Client: The target is a nuclear transport factor 2 family protein from Streptomyces. What site does my 68-residue minibinder face?

Target sequence: MIAQKCPQDAGPTTGQGDHGLGMLKPFAALLAPLLSEGFVHHRPDSTSSTKAEWLAALQAALVPLADMQVEVHHLLADGDHVVLHSRRRLPDGGPEIVVVNIWRIDGGLVAECWEIIEPVAQAAANLVWWEATEG

Starting design: SELDEVISLLREVRDSSGGGSSPSRRRPIVAYIEYLTIIASNPRKREVLEELPNNPDFKEILEELRED

Modelled complex:
């Protein structure tokens, strides 16, 4: 039974019948058991997210990240920490980034994650660091 | 099936951990999170994503990751 109505020329800005977004909860249910209750994600801008906030942000991101491609360059471990170095791109000429995630594992659960992101389109401009700090 | 394919790939990730040592299992849990994120970002695998949490084979794999 499909109650979905395609709002083509509804005039209102209301997004009624958006059933696709309501089905994002299965992703959170798959990830939540792998994360400690005190899980913290350190975002690239030095702010942080709780477990619930991070899971919600990932769920919201699934739509704009549709068909994301991931290439893993390195997956390294030392003690309780895992480093994932990857390149991620969206199809059809979309954005591409290089990502480093550092994960801390405690008691078999992911307790903490740090994320560094470099957009590929900005990478050449970042080389000025080597020029600006010393001539 | 799509579900069977996903379960098989998750088993391969688990088995690549190399013998059950606690340090070696840290990489598999991160790989699982990443692979699940890739599946979730694929709109054509929506039904698989909805079925995985209740799948007994998936639950077994998940418990093995968490115990070691």
């Amino acid at each position: 039974m499909i109650a979905q109505k395609c709002p083509q020329d509804a005039g209102p800005t209301t997004g009624q019948g958006d059933h696709g977004l309501g089905m994002l909860k299965p992703f959170a249910a798959l990830l939540a058991p792998l994360l400690s209750e005190g899980f913290v994600h350190h975002r690239p801008d030095s702010t942080s997210s709780t477990k619930a906030e991070w899971l919600a942000a990932l769920q919201a991101a699934l739509v704009p990240l549709a068909d994301m491609q991931v290439e893993v360059h390195h997956l390294l471990a030392d003690g309780d920490h895992v480093v994932l170095h990857s390149r991620r791109r969206l199809p059809d000429g979309g954005p591409e980034i290089v990502v480093v995630n550092i994960w801390r594992i405690d008691g078999g659960l992911v307790a903490e994650c740090w994320e560094i992101i470099e957009p590929v389109a900005q990478a050449a401009a970042n080389l000025v660091w080597w020029e600006a700090t010393e001539g | 099936s799509e579900l069977d394919e996903v379960i098989s790939l998750l088993r391969e990730v688990r088995d690549s951990s190399g013998g059950g040592s606690s340090p070696s299992r840290r990489r598999p849990i991160v790989a699982y999170i990443e692979y699940l994120t890739i599946i979730a970002s694929n709109p054509r695998k929506r039904e698989v994503l909805e079925e995985l949490p209740n799948n007994p084979d998936f639950k077994e794999i998940l418990e093995e990751l968490r115990e070691d």

Consultant: The site is mostly hydrophobic. A helical stretch of the target presents Phe27, Leu30, Leu31 and Leu34, while its strands supply Leu75, Val82, Leu84 and Trp103. The binder lays its second helix across both, with Arg26 and Glu34 forming salt bridges to target Asp80 and Arg88. Its third and fourth helices also rest against the helical stretch. Every structure and effect discussed here comes from computational prediction, not measurement.

Client: The first step is R66I. What happens?

Consultant: Computed binding stays about level, so the starting sequence remains the working design. Arg66, in the binder's tail, lies against target Pro33 and Leu34 and hydrogen bonds to the Pro33 backbone. Isoleucine gives up that bond and touches target Leu34 and Leu109. Either the bond matters little or the new nonpolar contact makes up for it.

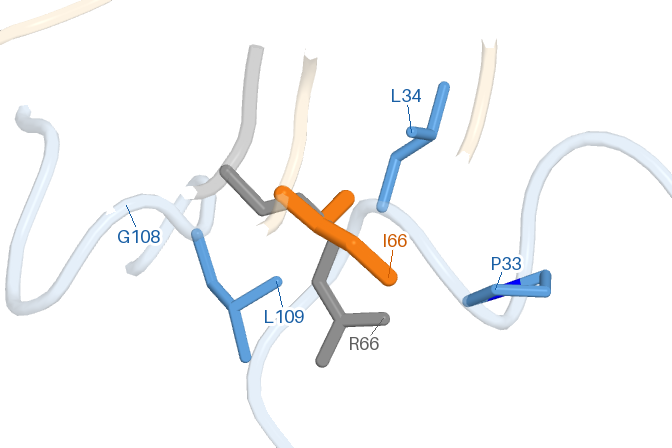
R66I, with the old side chain in gray, the new one in orange, and target Pro33, Leu34, Gly108 and Leu109 in blue. In every panel, a dashed line is a polar contact in that particular model; the description keeps to bonds found in a majority of the models.

Client: What about L65M?

Consultant: Predicted affinity is far lower, and the change is dropped. The binder's Leu65, in the fourth helix, only grazes target Gly108, yet with methionine the binder cannot be placed reliably. So faint a contact does not explain so large a loss.

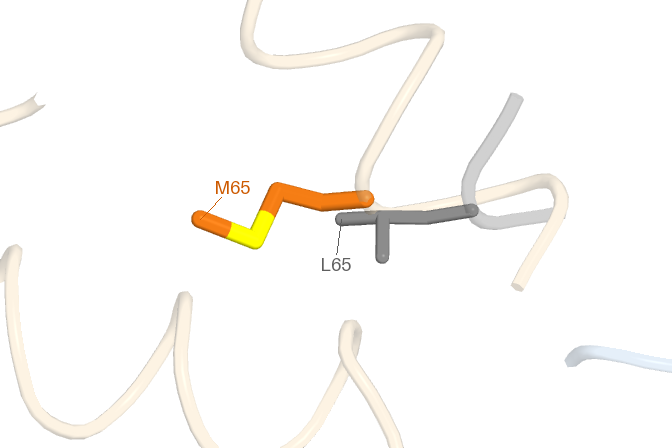
L65M on the binder, with no target residue near enough to be drawn.

Client: How does V30M fare?

Consultant: It comes out far behind in the prediction. Val30, on the binder's second helix, sits among target Leu75, Val82, Leu84 and Trp103, and the methionine version has no dependable bound structure. Methionine is also hydrophobic, so the likely problem is its length in a space that suits a compact, branched side chain.

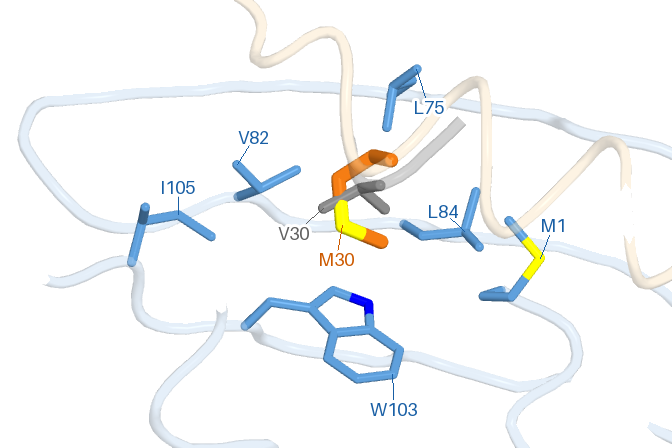
V30M amid target Leu75, Val82, Leu84, Trp103 and Ile105.

Client: And F58V?

Consultant: Computed binding goes up sharply, and this becomes the working design. Phe58, in the binder's fourth helix, rests on target Leu30, which the smaller valine hardly reaches. Elsewhere, binder Pro53 picks up target Pro26, while binder Ile29 and Leu49 lose target Val110 and Leu30, respectively. These contacts do not readily explain the gain. Perhaps removing the bulky ring lets the binder's helices settle together better.

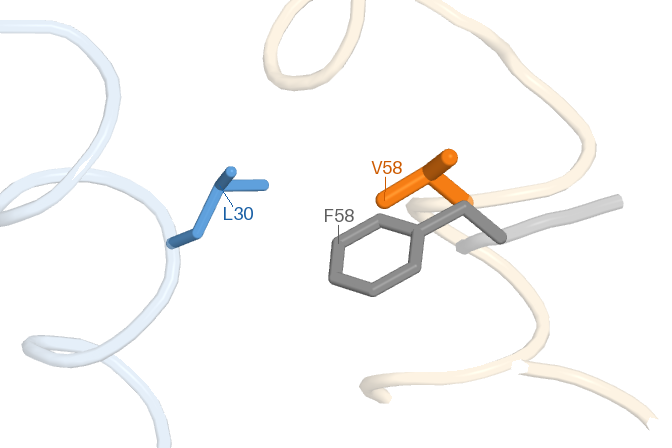
F58V beside target Leu30.

Client: What does P53A do on top of that?

Consultant: Predicted affinity is higher, so the change is carried forward. Alanine, in the binder's third helix, touches target Pro26 and Leu30 just as proline does. Binder Arg66 gains target Pro33, and binder Ala40 loses target Leu62. With the local partners unchanged, the benefit may lie in the backbone: proline lacks the amide hydrogen used in helical hydrogen bonds, whereas alanine favors a helix.

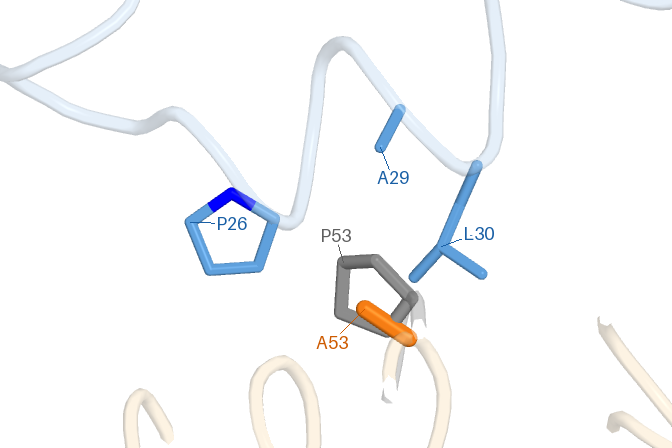
P53A near target Pro26, Ala29 and Leu30.

Client: What comes of Y32L+S41F?

Consultant: The pair comes out ahead in the prediction and joins the working design. Both lie on the binder's second helix. Leu32 keeps the tyrosine's contact with target Leu34 but loses its hydrogen bond to the backbone of target Leu30. Ser41 touches target Met68, whereas Phe41 also reaches target Phe27, Ala61, Leu62 and Leu65, keeping the backbone hydrogen bond to target Asp67. Filling that hydrophobic pocket with a ring is a plausible reason, but neither change is tried alone, so the credit belongs to the pair.

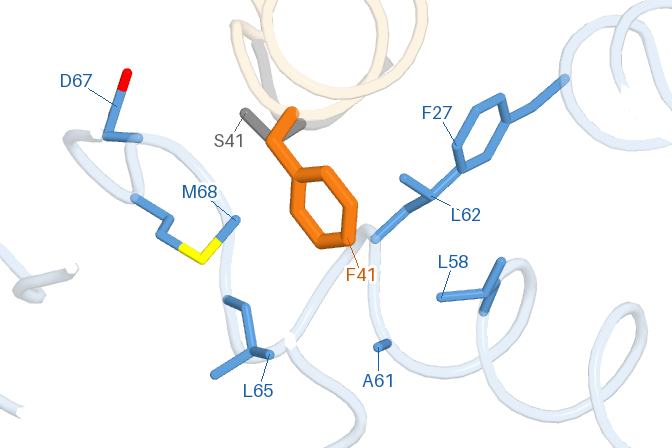
S41F with target Phe27, Leu58, Ala61, Leu62, Leu65, Asp67 and Met68.

Client: How does L10R compare?

Consultant: Computed binding goes down steeply, so leucine stays. Leu10, in the binder's first helix, only brushes target Leu34, and arginine finds no lasting partner on the target. Further away, binder Leu36 loses target Leu31, and binder Glu67 loses both its contact with target Ser36 and its hydrogen bond to the target's Glu37 backbone. A charge here may disturb the binder's own packing and affect the interface indirectly.

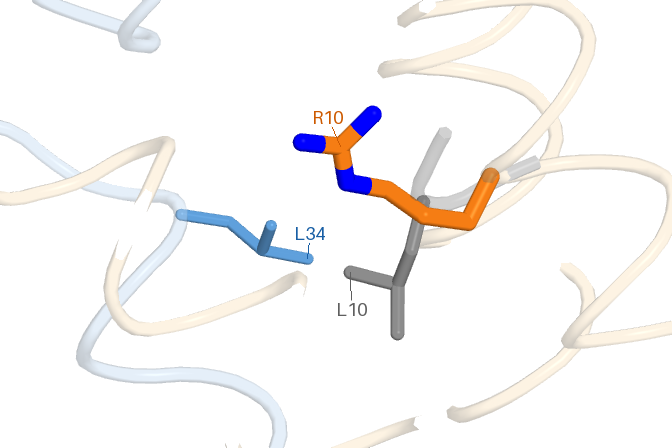
L10R near target Leu34.

Client: What about P23A+V58F?

Consultant: Predicted affinity is lower, and neither is kept. Binder Pro23, in the loop before the second helix, skims target Ala77 and Gly79, while alanine settles against target Ala77 and Asp78. Phe58 again rests on target Leu30, but binder Phe41 loses target Phe27, and binder Leu49 and Ala53 lose target Pro26. The returning ring is the natural suspect, given the earlier F58V result, though this step does not separate the two changes.

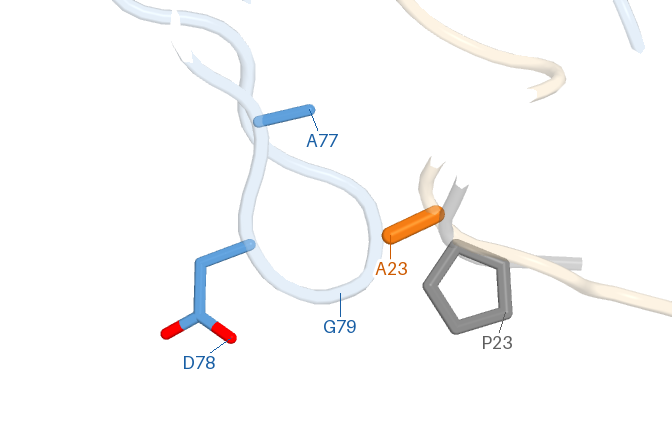
P23A alongside target Ala77, Asp78 and Gly79.

Client: And R25Y+E34Q?

Consultant: The prediction is about even, and the working design stands. Binder position 25, in a loop, makes no steady target contact with either side chain. On the second helix, Gln34 still touches target Leu84 and replaces the salt bridge to target Arg88 with a hydrogen bond. That suggests the negative charge is dispensable.

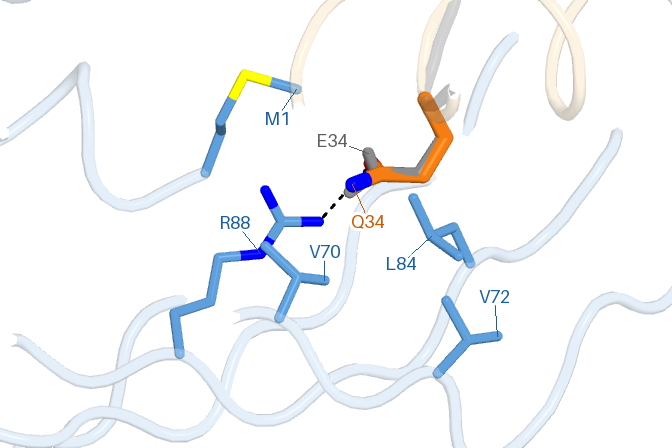
E34Q with target Val70, Val72, Leu84 and Arg88.

Client: What does R25Y do alone?

Consultant: Computed binding is essentially unchanged, so arginine stays. Where arginine has no stable partner, tyrosine lightly touches target Ile105 and Gly108, and binder Glu34 loses target Leu84. A ring that merely skims the surface appears to add little.

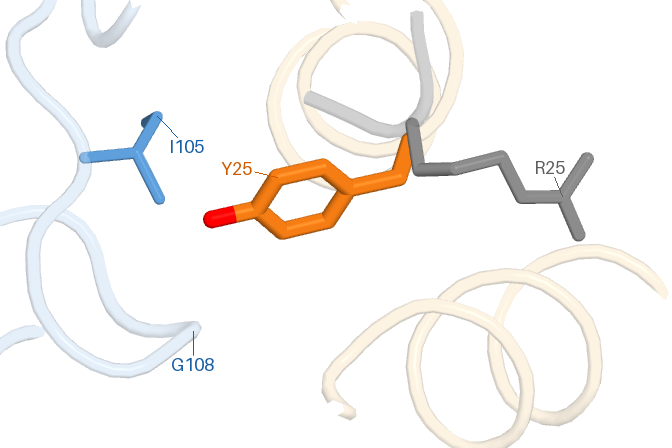
R25Y beside target Ile105 and Gly108.

Client: How does V30I turn out?

Consultant: It roughly ties with the working design in the prediction and is not adopted. Isoleucine keeps target Leu75, Val82 and Trp103 and trades Leu84 for Ile105, while neighboring binder residues shed some packing. Like valine, and unlike methionine, it branches right next to the backbone, which may be why it fits.

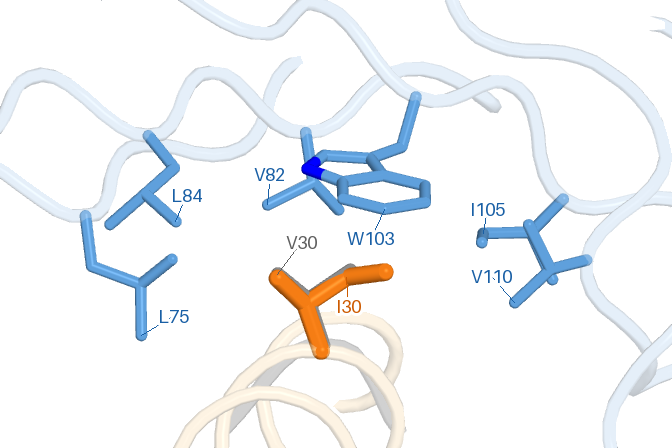
V30I among target Leu75, Val82, Leu84, Trp103, Ile105 and Val110.

Client: What happens with R25Y+I29L?

Consultant: Predicted affinity is about the same, and both are left out. Binder Tyr25 now lies against target Ile105 and Gly108 and hydrogen bonds to the Gly108 backbone. Leu29, on the second helix, meets target Leu34, Ile105, Leu109 and Val110, just as isoleucine does. Extra contacts in a modelled structure need not bring a better result.

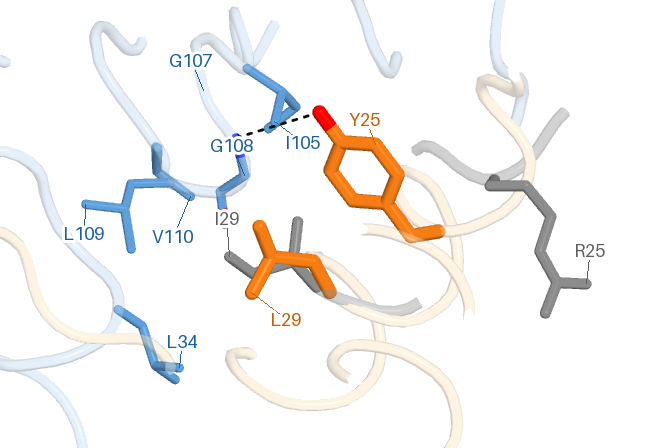
R25Y+I29L with target Leu34, Ile105, Gly108, Leu109 and Val110.

Client: And V30R?

Consultant: Computed binding goes down a long way, and valine is retained. In place of valine's fit against target Leu75, Val82, Leu84 and Trp103, there is no trustworthy bound arrangement. Arginine is long and charged, and burying it among those nonpolar side chains would probably be costly on both counts.

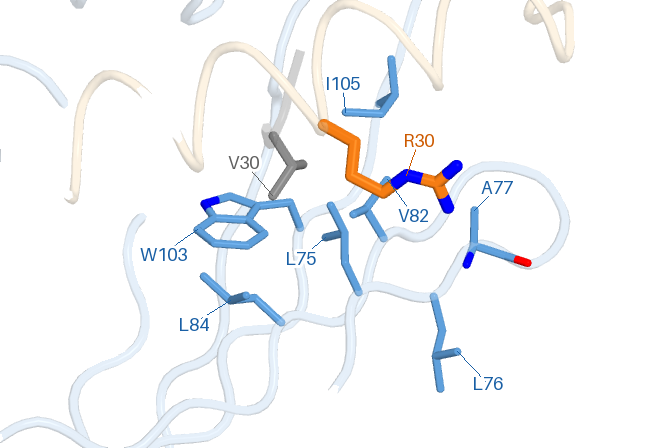
V30R with target Leu75, Ala77, Val82, Leu84, Trp103 and Ile105.

Client: What is the effect of P43R+L49V?

Consultant: Computed binding holds steady, leaving the working design as it is. Arg43, in the loop after the binder's second helix, keeps proline's contacts with target Ala66 and Asp67 and adds a backbone hydrogen bond to the latter. Val49, in the third helix, holds target Pro26 and Phe27 but lacks leucine's contact with Leu30. The effects may cancel, or both may be small.

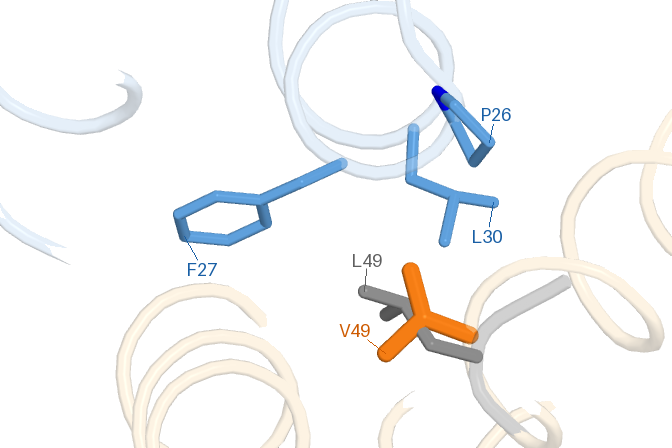
L49V next to target Pro26, Phe27 and Leu30.

Client: How about V58I+L65Y?

Consultant: This pair comes out behind in the prediction and is discarded. Both are in the binder's fourth helix. Ile58, like valine, scarcely reaches target Leu30. Binder Leu65 lightly touches target Pro33, Leu34 and Leu109, whereas tyrosine leans on Leu109 alone, and binder Leu36 loses target Leu31. Added bulk may sit poorly in this helix, but either change could be responsible.

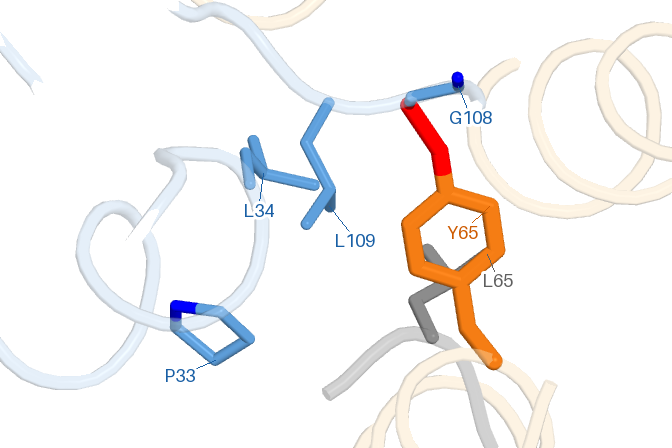
L65Y near target Pro33, Leu34, Gly108 and Leu109.

Client: What does E34I give?

Consultant: Predicted affinity hardly moves, so glutamate remains. Isoleucine gives up the salt bridge to target Arg88, keeps target Leu84 and adds target Val70. Together with the glutamine variant, this suggests that binder position 34, facing both charged and hydrophobic residues, can work with either kind.

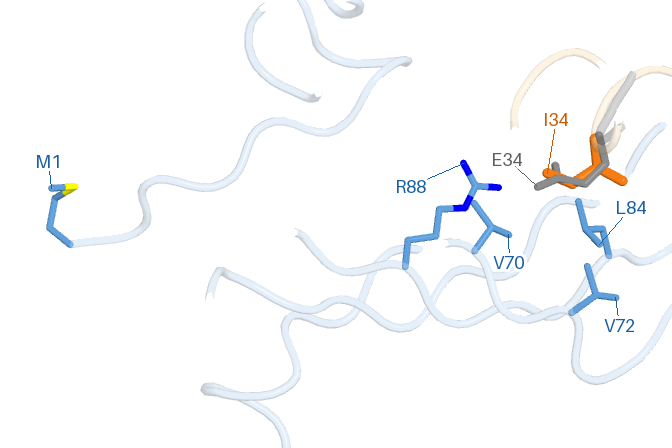
E34I facing target Val70, Val72, Leu84 and Arg88.

Client: And S21K+A31E?

Consultant: They come out neither ahead nor behind in the prediction and are not carried forward. Binder position 21, in a loop, has no regular target partner as serine or lysine. On the second helix, Glu31 presses on target Leu75, which alanine only grazes, but binder Val30 loses that same residue. The contact seems simply to pass between neighbors.

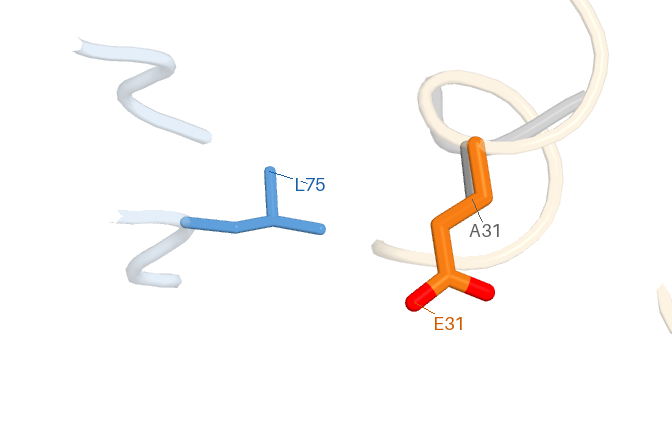
A31E beside target Leu75.

Client: How does V30K+F41M fare?

Consultant: Predicted affinity is much lower, and the pair is rejected. Binder Val30 normally occupies the patch around target Val82 and Trp103, and Phe41 the pocket around target Phe27 and Met68. The variant has no reliable placement from which to read new contacts. Lysine alone could account for the loss, by analogy with arginine, so the effect of Met41 remains unknown.

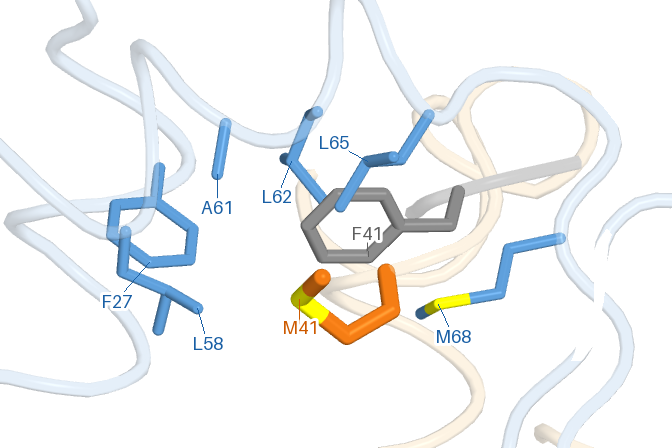
F41M with target Phe27, Leu58, Ala61, Leu62, Leu65 and Met68.

Client: What about V30F+L49F?

Consultant: It comes out far behind in the prediction, and the working design is unchanged. Rings replace binder Val30, on the target's strands, and Leu49, on target Pro26, Phe27 and Leu30, and no convincing complex emerges. Crowding at position 30 would agree with the methionine result, although Phe49 may contribute too.

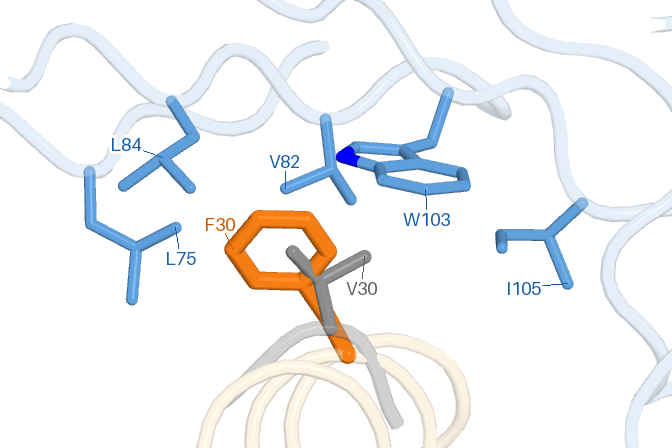
V30F amid target Leu75, Val82, Leu84, Trp103 and Ile105.

Client: Which design is best overall?

Consultant: The one carrying Y32L+S41F+P53A+F58V. Its predicted affinity is far higher than that of the starting design, and its interface is modelled with confidence.

Final design: SELDEVISLLREVRDSSGGGSSPSRRRPIVALIEYLTIIAFNPRKREVLEELANNPDVKEILEELRED

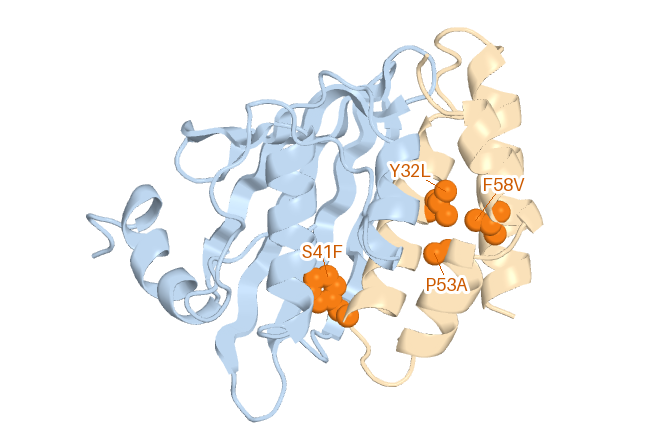
The whole final complex, with the target in pale blue, the binder in pale orange and the side chains that differ from the start as orange spheres.

Client: So what does this target want from a binder?

Consultant: The predictions favor a hydrophobic helix face spanning the target's strands and helical stretch. Binder position 30 calls for a compact, branched side chain, valine or isoleucine, against target Leu75, Val82 and Trp103. Binder Ile29, Ile33 and Leu36 extend that face toward target Leu31 and Leu34. Phenylalanine at 41, in the pocket by target Phe27 and Met68, is favored together with leucine at 32. Near target Leu30, the predictions prefer alanine to proline at binder position 53 and valine to phenylalanine at 58.

Binder Arg26 keeps its salt bridge with target Asp80, though its importance is untested. Position 34 accepts glutamate, glutamine or isoleucine, and new contacts from binder loop positions 25, 43 and 66 come with no clear computed gain. The predictions argue against long, charged or probably aromatic side chains at binder position 30. They also favor keeping the binder's Leu10 and Leu65, where a replacement can sharply lower computed binding even though both hardly touch the target.